Researcher: What surface does this minibinder cover? These are the starting sequences.

Target: MPRRQDIEEALRHLAPNIPDHESAVVADHALDSRGLRTASPEEAAWLSLVSYVRHVMTDYDDLLAEGYDVDSARFFVVDDMNEVLEGWGARRRVSGEEREV

Starting binder: SEEERRKIARIVRLIRQAFRRYARAMREAGVDVAEPLERLLEVAYRIALERPGGREALFRFIAEFVSAMSAGKPASEVLARLAAVLREALR

Backbone model:
Amino acid sequence: MPRRQDIEEALRHLAPNIPDHESAVVADHALDSRGLRTASPEEAAWLSLVSYVRHVMTDYDDLLAEGYDVDSARFFVVDDMNEVLEGWGARRRVSGEEREV
Amino acid sequence: SEEERRKIARIVRLIRQAFRRYARAMREAGVDVAEPLERLLEVAYRIALERPGGREALFRFIAEFVSAMSAGKPASEVLARLAAVLREALR
Repeated sequence: MPRRQDIEEALRHLAPNIPDHESAVVADHALDSRGLRTASPEEAAWLSLVSYVRHVMTDYDDLLAEGYDVDSARFFVVDDMNEVLEGWGARRRVSGEEREV
Repeated sequence: SEEERRKIARIVRLIRQAFRRYARAMREAGVDVAEPLERLLEVAYRIALERPGGREALFRFIAEFVSAMSAGKPASEVLARLAAVLREALR
């Protein structure tokens, strides 16, 4: 319970205007991801937020399905990702180098 | 097909955004590549729409850009590699 609360608090700081549904999905992912088990709550929240936005809010998965490599797909969706993050009040931005979690 | 043209237009729009971001970074380092990148992209787009194997050429164009840029190659080499992909596609 404290870890979920810490992640939820980090999300409110990282993306103050994220809708409640998306916040809950991101927090669930941060708790369930094996790659995030040892991450700090802030790091887990950030990387899970990035993963959600990349897969759900951009053409990233479609680009992979069309045969573009991962590095290309990541690089090409950066502006769309940052537009979503800006709309959610985030000040932090992605560069396209953020790894899958 | 119309679906295929729409997919090509989408990726070209995404490439253009990436090219503008790259060109901004190069301008901060004192190198102006915005116009040559736009010209290369216009040719790549025409090839993708009009030539047999054009989608494969666009795929290679994209992969070459990301590879050279990620490897930190000089901007002149990035441009030369992209031009070479397009010249091969136009044969």

Modeller: It covers a mostly helical patch on a DUF2293 domain-containing protein from Alphaproteobacteria. Target L63, Y68, F75 and F76 form a hydrophobic centre, bordered by the acidic D59, E66, D79 and D80. The binder lays helices 1 and 3 across it. All structures and binding effects here are computed predictions, not experimental measurements. Each trial is compared with the template, the best design so far.

Researcher: The first swap is I15Y, in helix 1, where isoleucine rests on target F76. How does it fare?

Modeller: It scores far below the template, with no reliable binding pose. Tyrosine may be too bulky and polar for this spot.

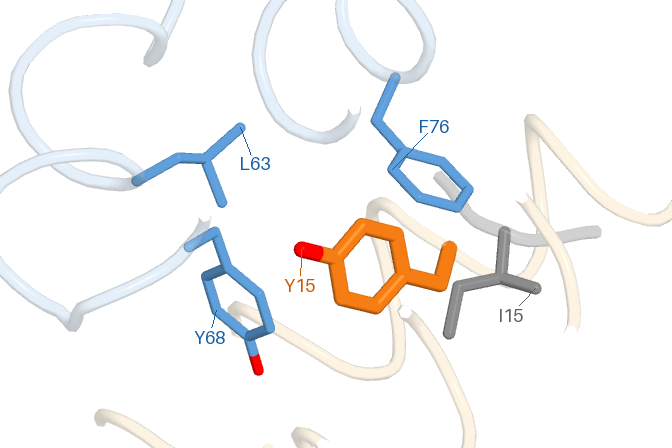
I15Y near target L63, Y68 and F76, with the old side chain gray, the new one orange and target residues blue. These views use one predicted model apiece and draw its polar contacts as dashes; a bond that most other predictions lack is treated as absent in the text.

Researcher: What about L14I/F65N? The leucine in helix 1 touches target L63 and F76, and the phenylalanine in helix 3 meets target F75.

Modeller: The pair ranks far lower, and its placement is uncertain. Losing an aromatic contact could hurt, as could isoleucine's different branching, but the effects cannot be separated.

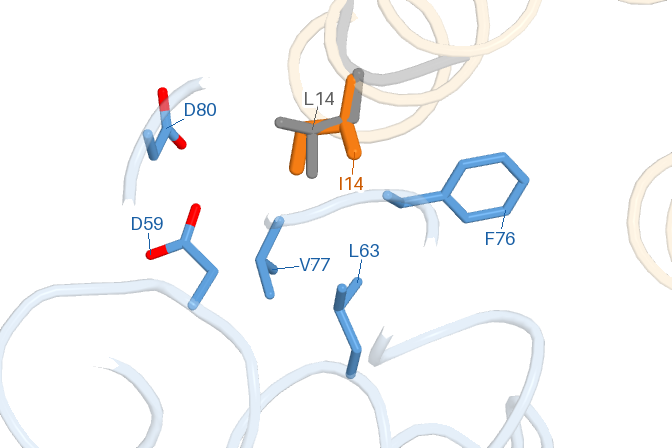
L14I, superimposed on the template's pose, near target D59, L63 and F76.

Researcher: K7L/Q17K changes helix 1 where it touches target E66 and D79, respectively. What happens?

Modeller: It scores below the template. No dependable pose emerges to explain why, though leucine is plausibly a poorer neighbour for a glutamate than lysine is.

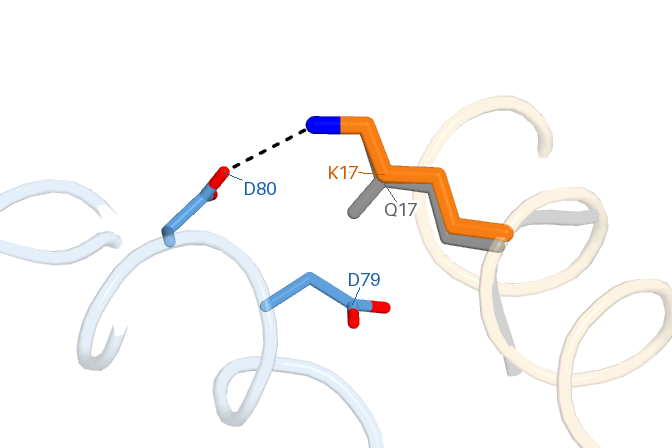
Q17K beside target D79 and D80.

Researcher: And R21H/I62H? Binder R21 forms a salt bridge with target D79, touches V78 and hydrogen-bonds to the F75 backbone. Binder I62, in helix 3, lies against target Y68 and F76.

Modeller: That ranks much lower, without a clear pose. Histidine probably lacks the reach and steady charge to replace arginine, and may be too polar to replace isoleucine.

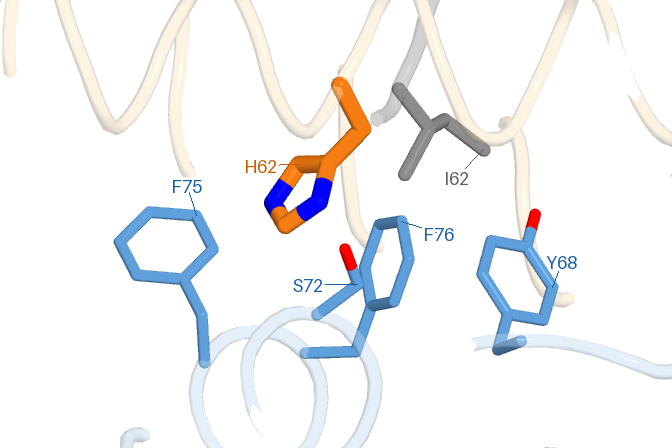
I62H among target Y68, S72, F75 and F76.

Researcher: R10V/R21A changes that same arginine along with binder R10, which pairs with target D59 and E66. Where does it land?

Modeller: Far below the template, with no trustworthy placement. Both swaps remove positive charge facing the acidic border, a likely cause, though neither is tested alone.

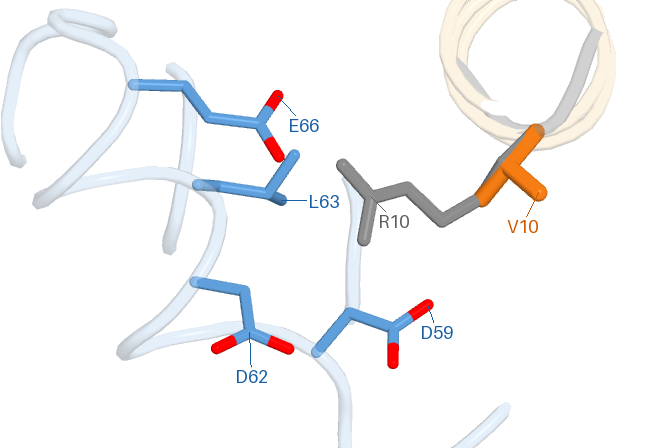
R10V, superimposed on the template's pose, near target D59, L63 and E66.

Researcher: Next is F59A/A63N, in helix 3. The phenylalanine lies on target G67 and Y68, while the alanine only grazes target D69 and S72.

Modeller: This scores above the template and replaces it. Binder N63 hydrogen-bonds to target S72 and the D69 backbone, while binder A59 still touches target Y68. The salt bridge to target E66 passes from binder R10 to K7, and binder I11 and Q17 slip away from target F76 and D79, respectively. The new hydrogen bonds may drive the gain, but removing the large ring could also contribute.

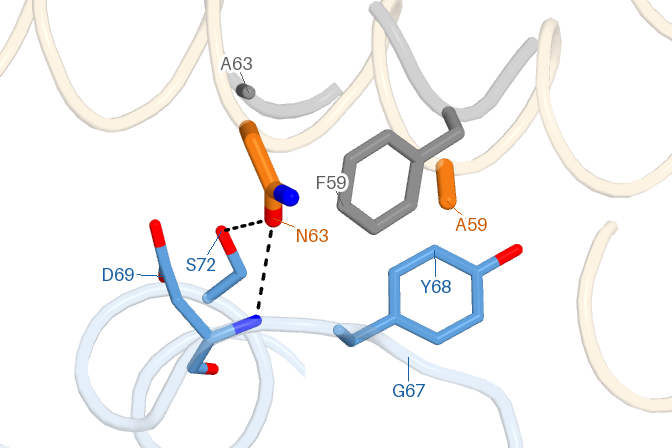
F59A/A63N beside target G67, Y68, D69 and S72.

Researcher: What does Q17K/R39E do? The glutamine now just brushes target D79 and D80, and the arginine, in helix 2, has no stable target contact.

Modeller: It ranks higher, so both swaps carry forward. Binder K17 forms a salt bridge with target D80, binder V66 picks up target F76, and binder E39 stays off the interface. The added charge pair is a plausible reason. However, Q17K also appears in the lower-ranking K7L/Q17K, so its partner swap or the template evidently matters.

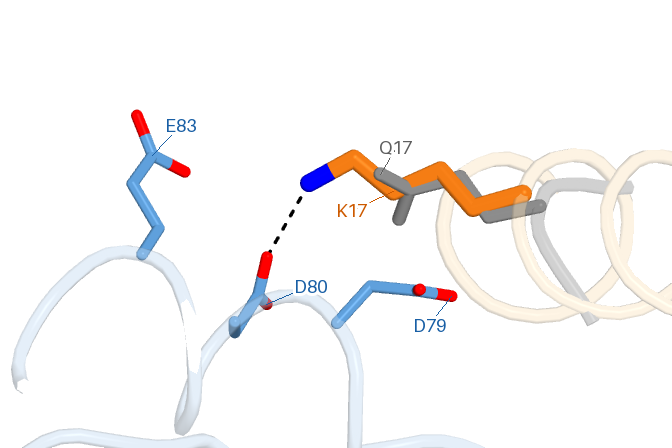
Q17K near target D79, D80 and E83.

Researcher: I15L/K17H then alters the isoleucine on target F76 and the lysine paired with target D80. What follows?

Modeller: The variant scores far below the template. Binder L15 still touches target F76, but H17 has no lasting contact. Binder R13 also loses a salt bridge to target D80, and binder L14 shifts from target D59 and L63 to F76. Weaker charge pairing and altered packing could both contribute.

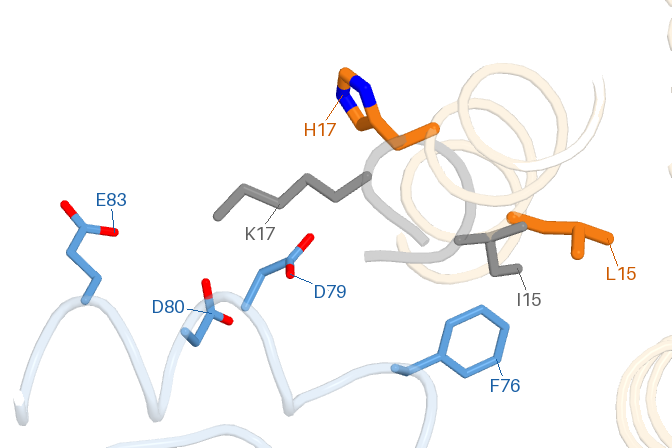
I15L/K17H with target F76, D79 and D80.

Researcher: How about M69R alone? That helix 3 methionine leans on target F75.

Modeller: It ranks lower. Arginine still reaches the ring, but other links disappear: binder R13 to target D80, binder N63 to the target D69 backbone, and binder V66 to target F76. A charged group here may unsettle the wider fit.

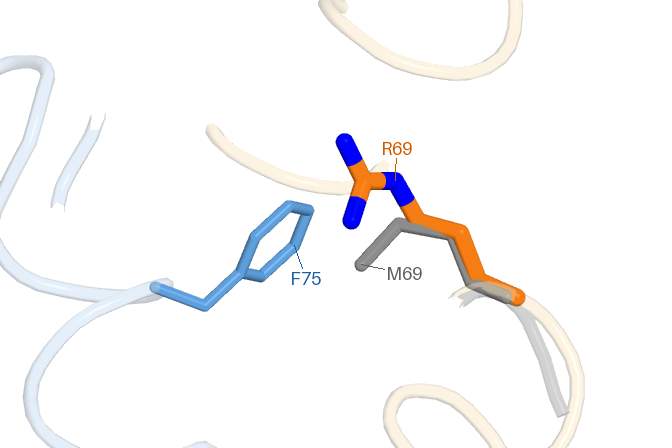
M69R beside target F75.

Researcher: L14D/M69R combines that swap with a change to the leucine now touching target D59 and L63. How does it compare?

Modeller: It falls far below the template. Binder R69 still meets target F75, but binder D14 sits near the like-charged target D80, which loses its bridge to binder R13. Since M69R alone costs less, repulsion and lost leucine packing probably add to the penalty.

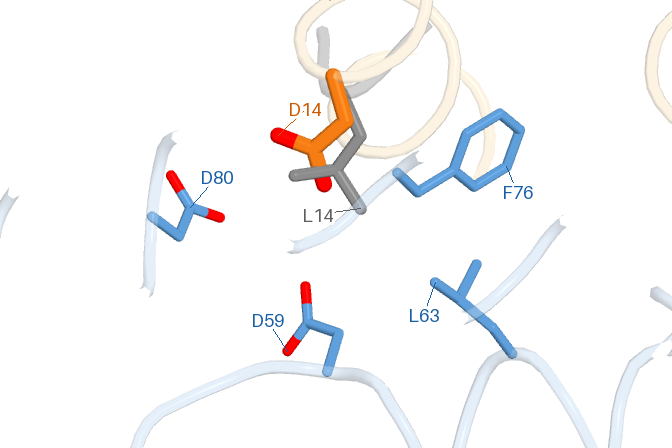
L14D among target D59, L63, F76 and D80.

Researcher: A18G changes a helix 1 alanine that sits against target F75 and F76. What is the result?

Modeller: It scores far above the template and takes its place. Glycine only skims target F75, F76 and D79, but binder F19 now packs against target F76. Binder N63 adds contact with target Y68 and a hydrogen bond to the G67 backbone. Glycine usually destabilizes a helix, yet removing the methyl group may let the surrounding side chains settle more closely.

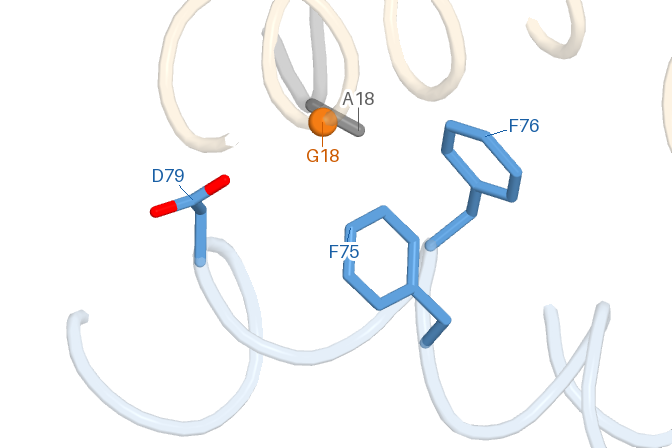
A18G facing target F75, F76 and D79.

Researcher: And R21F/V66N? The arginine holds target F75, V78 and D79, while the valine, in helix 3, touches target D71, S72, F75 and F76.

Modeller: This pair ranks lower. Binder F21 touches target F75 without the salt bridge or backbone hydrogen bond, and binder N66 keeps only target D71 and S72. Either the lost polar links or the reduced cover on the rings could explain it.

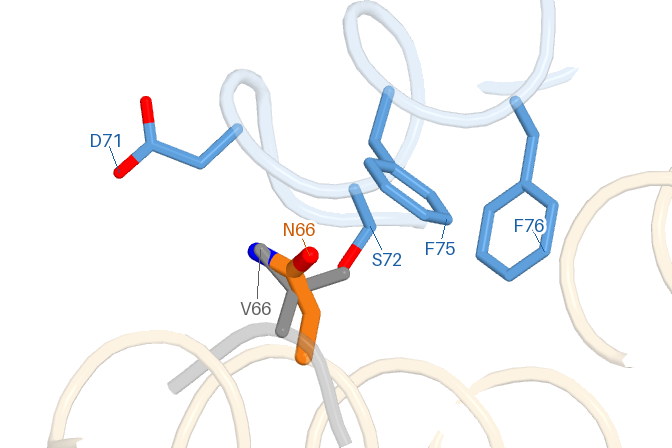
V66N near target D71, S72, F75 and F76.

Researcher: What if the only swap at that arginine, with the same starting contacts, is R21K?

Modeller: It scores about level, and the template stays. Lysine keeps the bridge to target D79 but gives up F75 and V78, while binder A59 gains contact with target G67. This suggests that positive charge matters more here than arginine's additional contacts.

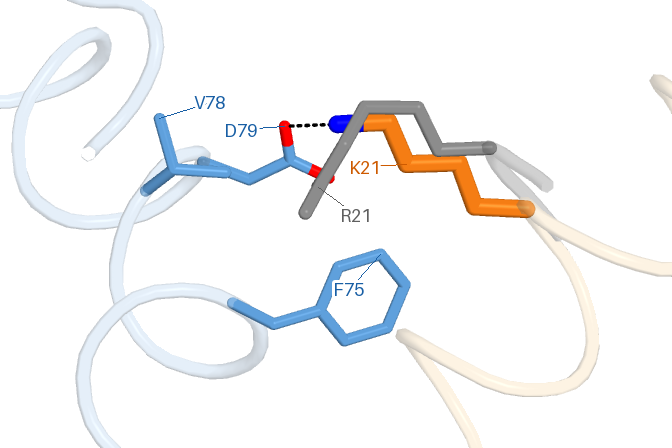
R21K with target F75, V78 and D79.

Researcher: L14R/K17I replaces the leucine on target D59 and L63 and the lysine bridging to target D80. How does that rank?

Modeller: Lower than the template. Binder R14 bridges to target D59 and D80, touches F76 and hydrogen-bonds to its backbone, and binder I11 and I15 gain aromatic contacts. But binder I17 hardly reaches target D79, binder K7 loses target E66, and binder I11 loses target L63. The new interactions apparently fail to repay those displaced.

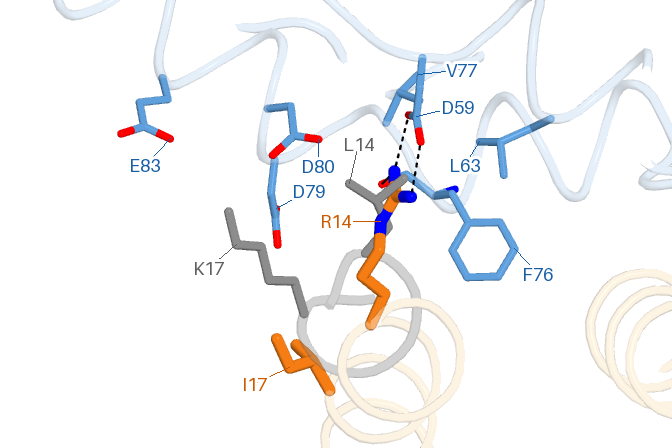
L14R/K17I near target D59, L63, F76, D79 and D80.

Researcher: What about R13N, in helix 1? In this template, the arginine has no persistent target contact.

Modeller: The ranking is essentially unchanged, so the template is kept. Asparagine makes no steady contact either, which probably explains the tolerance.

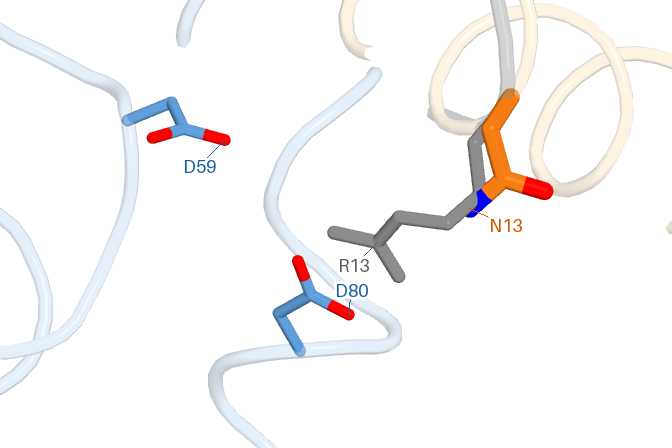
R13N near target D59 and D80.

Researcher: F65Y/M69F changes helix 3, where the phenylalanine touches target F75 and F76 and the methionine touches F75. What happens?

Modeller: It scores below the template. Both new side chains keep the same partners, so the contacts do not explain the drop.

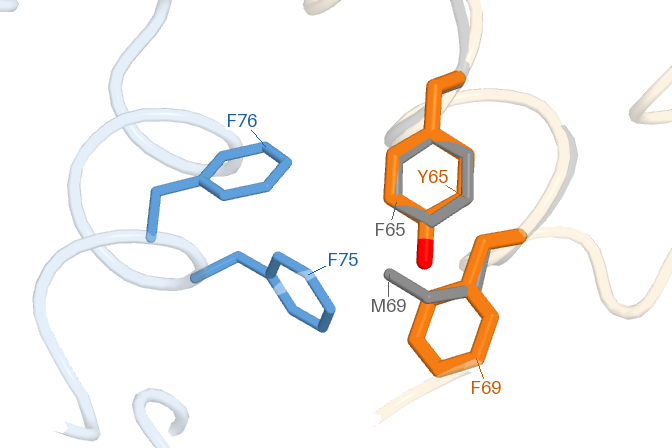
F65Y/M69F against target F75 and F76.

Researcher: Which design ranks highest overall?

Modeller: The one carrying Q17K/A18G/R39E/F59A/A63N. It ranks far above the start, and its interface is predicted with confidence.

Final binder: SEEERRKIARIVRLIRKGFRRYARAMREAGVDVAEPLEELLEVAYRIALERPGGREALARFINEFVSAMSAGKPASEVLARLAAVLREALR

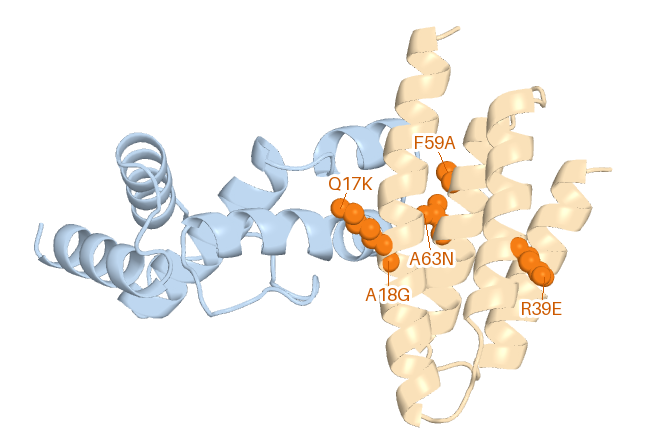
The final complex, with the target pale blue, the binder pale orange and side chains that differ from the start as orange spheres.

Researcher: What does this target want from a binder?

Modeller: The predictions favor hydrophobic cover over target L63, Y68, F75 and F76, supplied by binder I11, L14, I15, F19, I62, F65 and V66, along with M69. They also favor glycine over alanine at binder position 18, facing the two phenylalanines, the only gain traced to a single swap.

Around that centre they favor positive charge: binder K7 and R55 for target E66, binder R10 for target D59, binder K17 for target D80, and arginine or lysine at binder position 21 for target D79. At the target's G67 to D69 loop, the favored combination is a small binder A59 with a hydrogen-bonding N63.

The predictions disfavor tyrosine at binder position 15, arginine at 69 and, probably, an acid at 14. Paired swaps also argue, less directly, against stripping the border's salt bridges or putting polar side chains at binder positions 62, 65 and 66, where the target offers aromatic rings.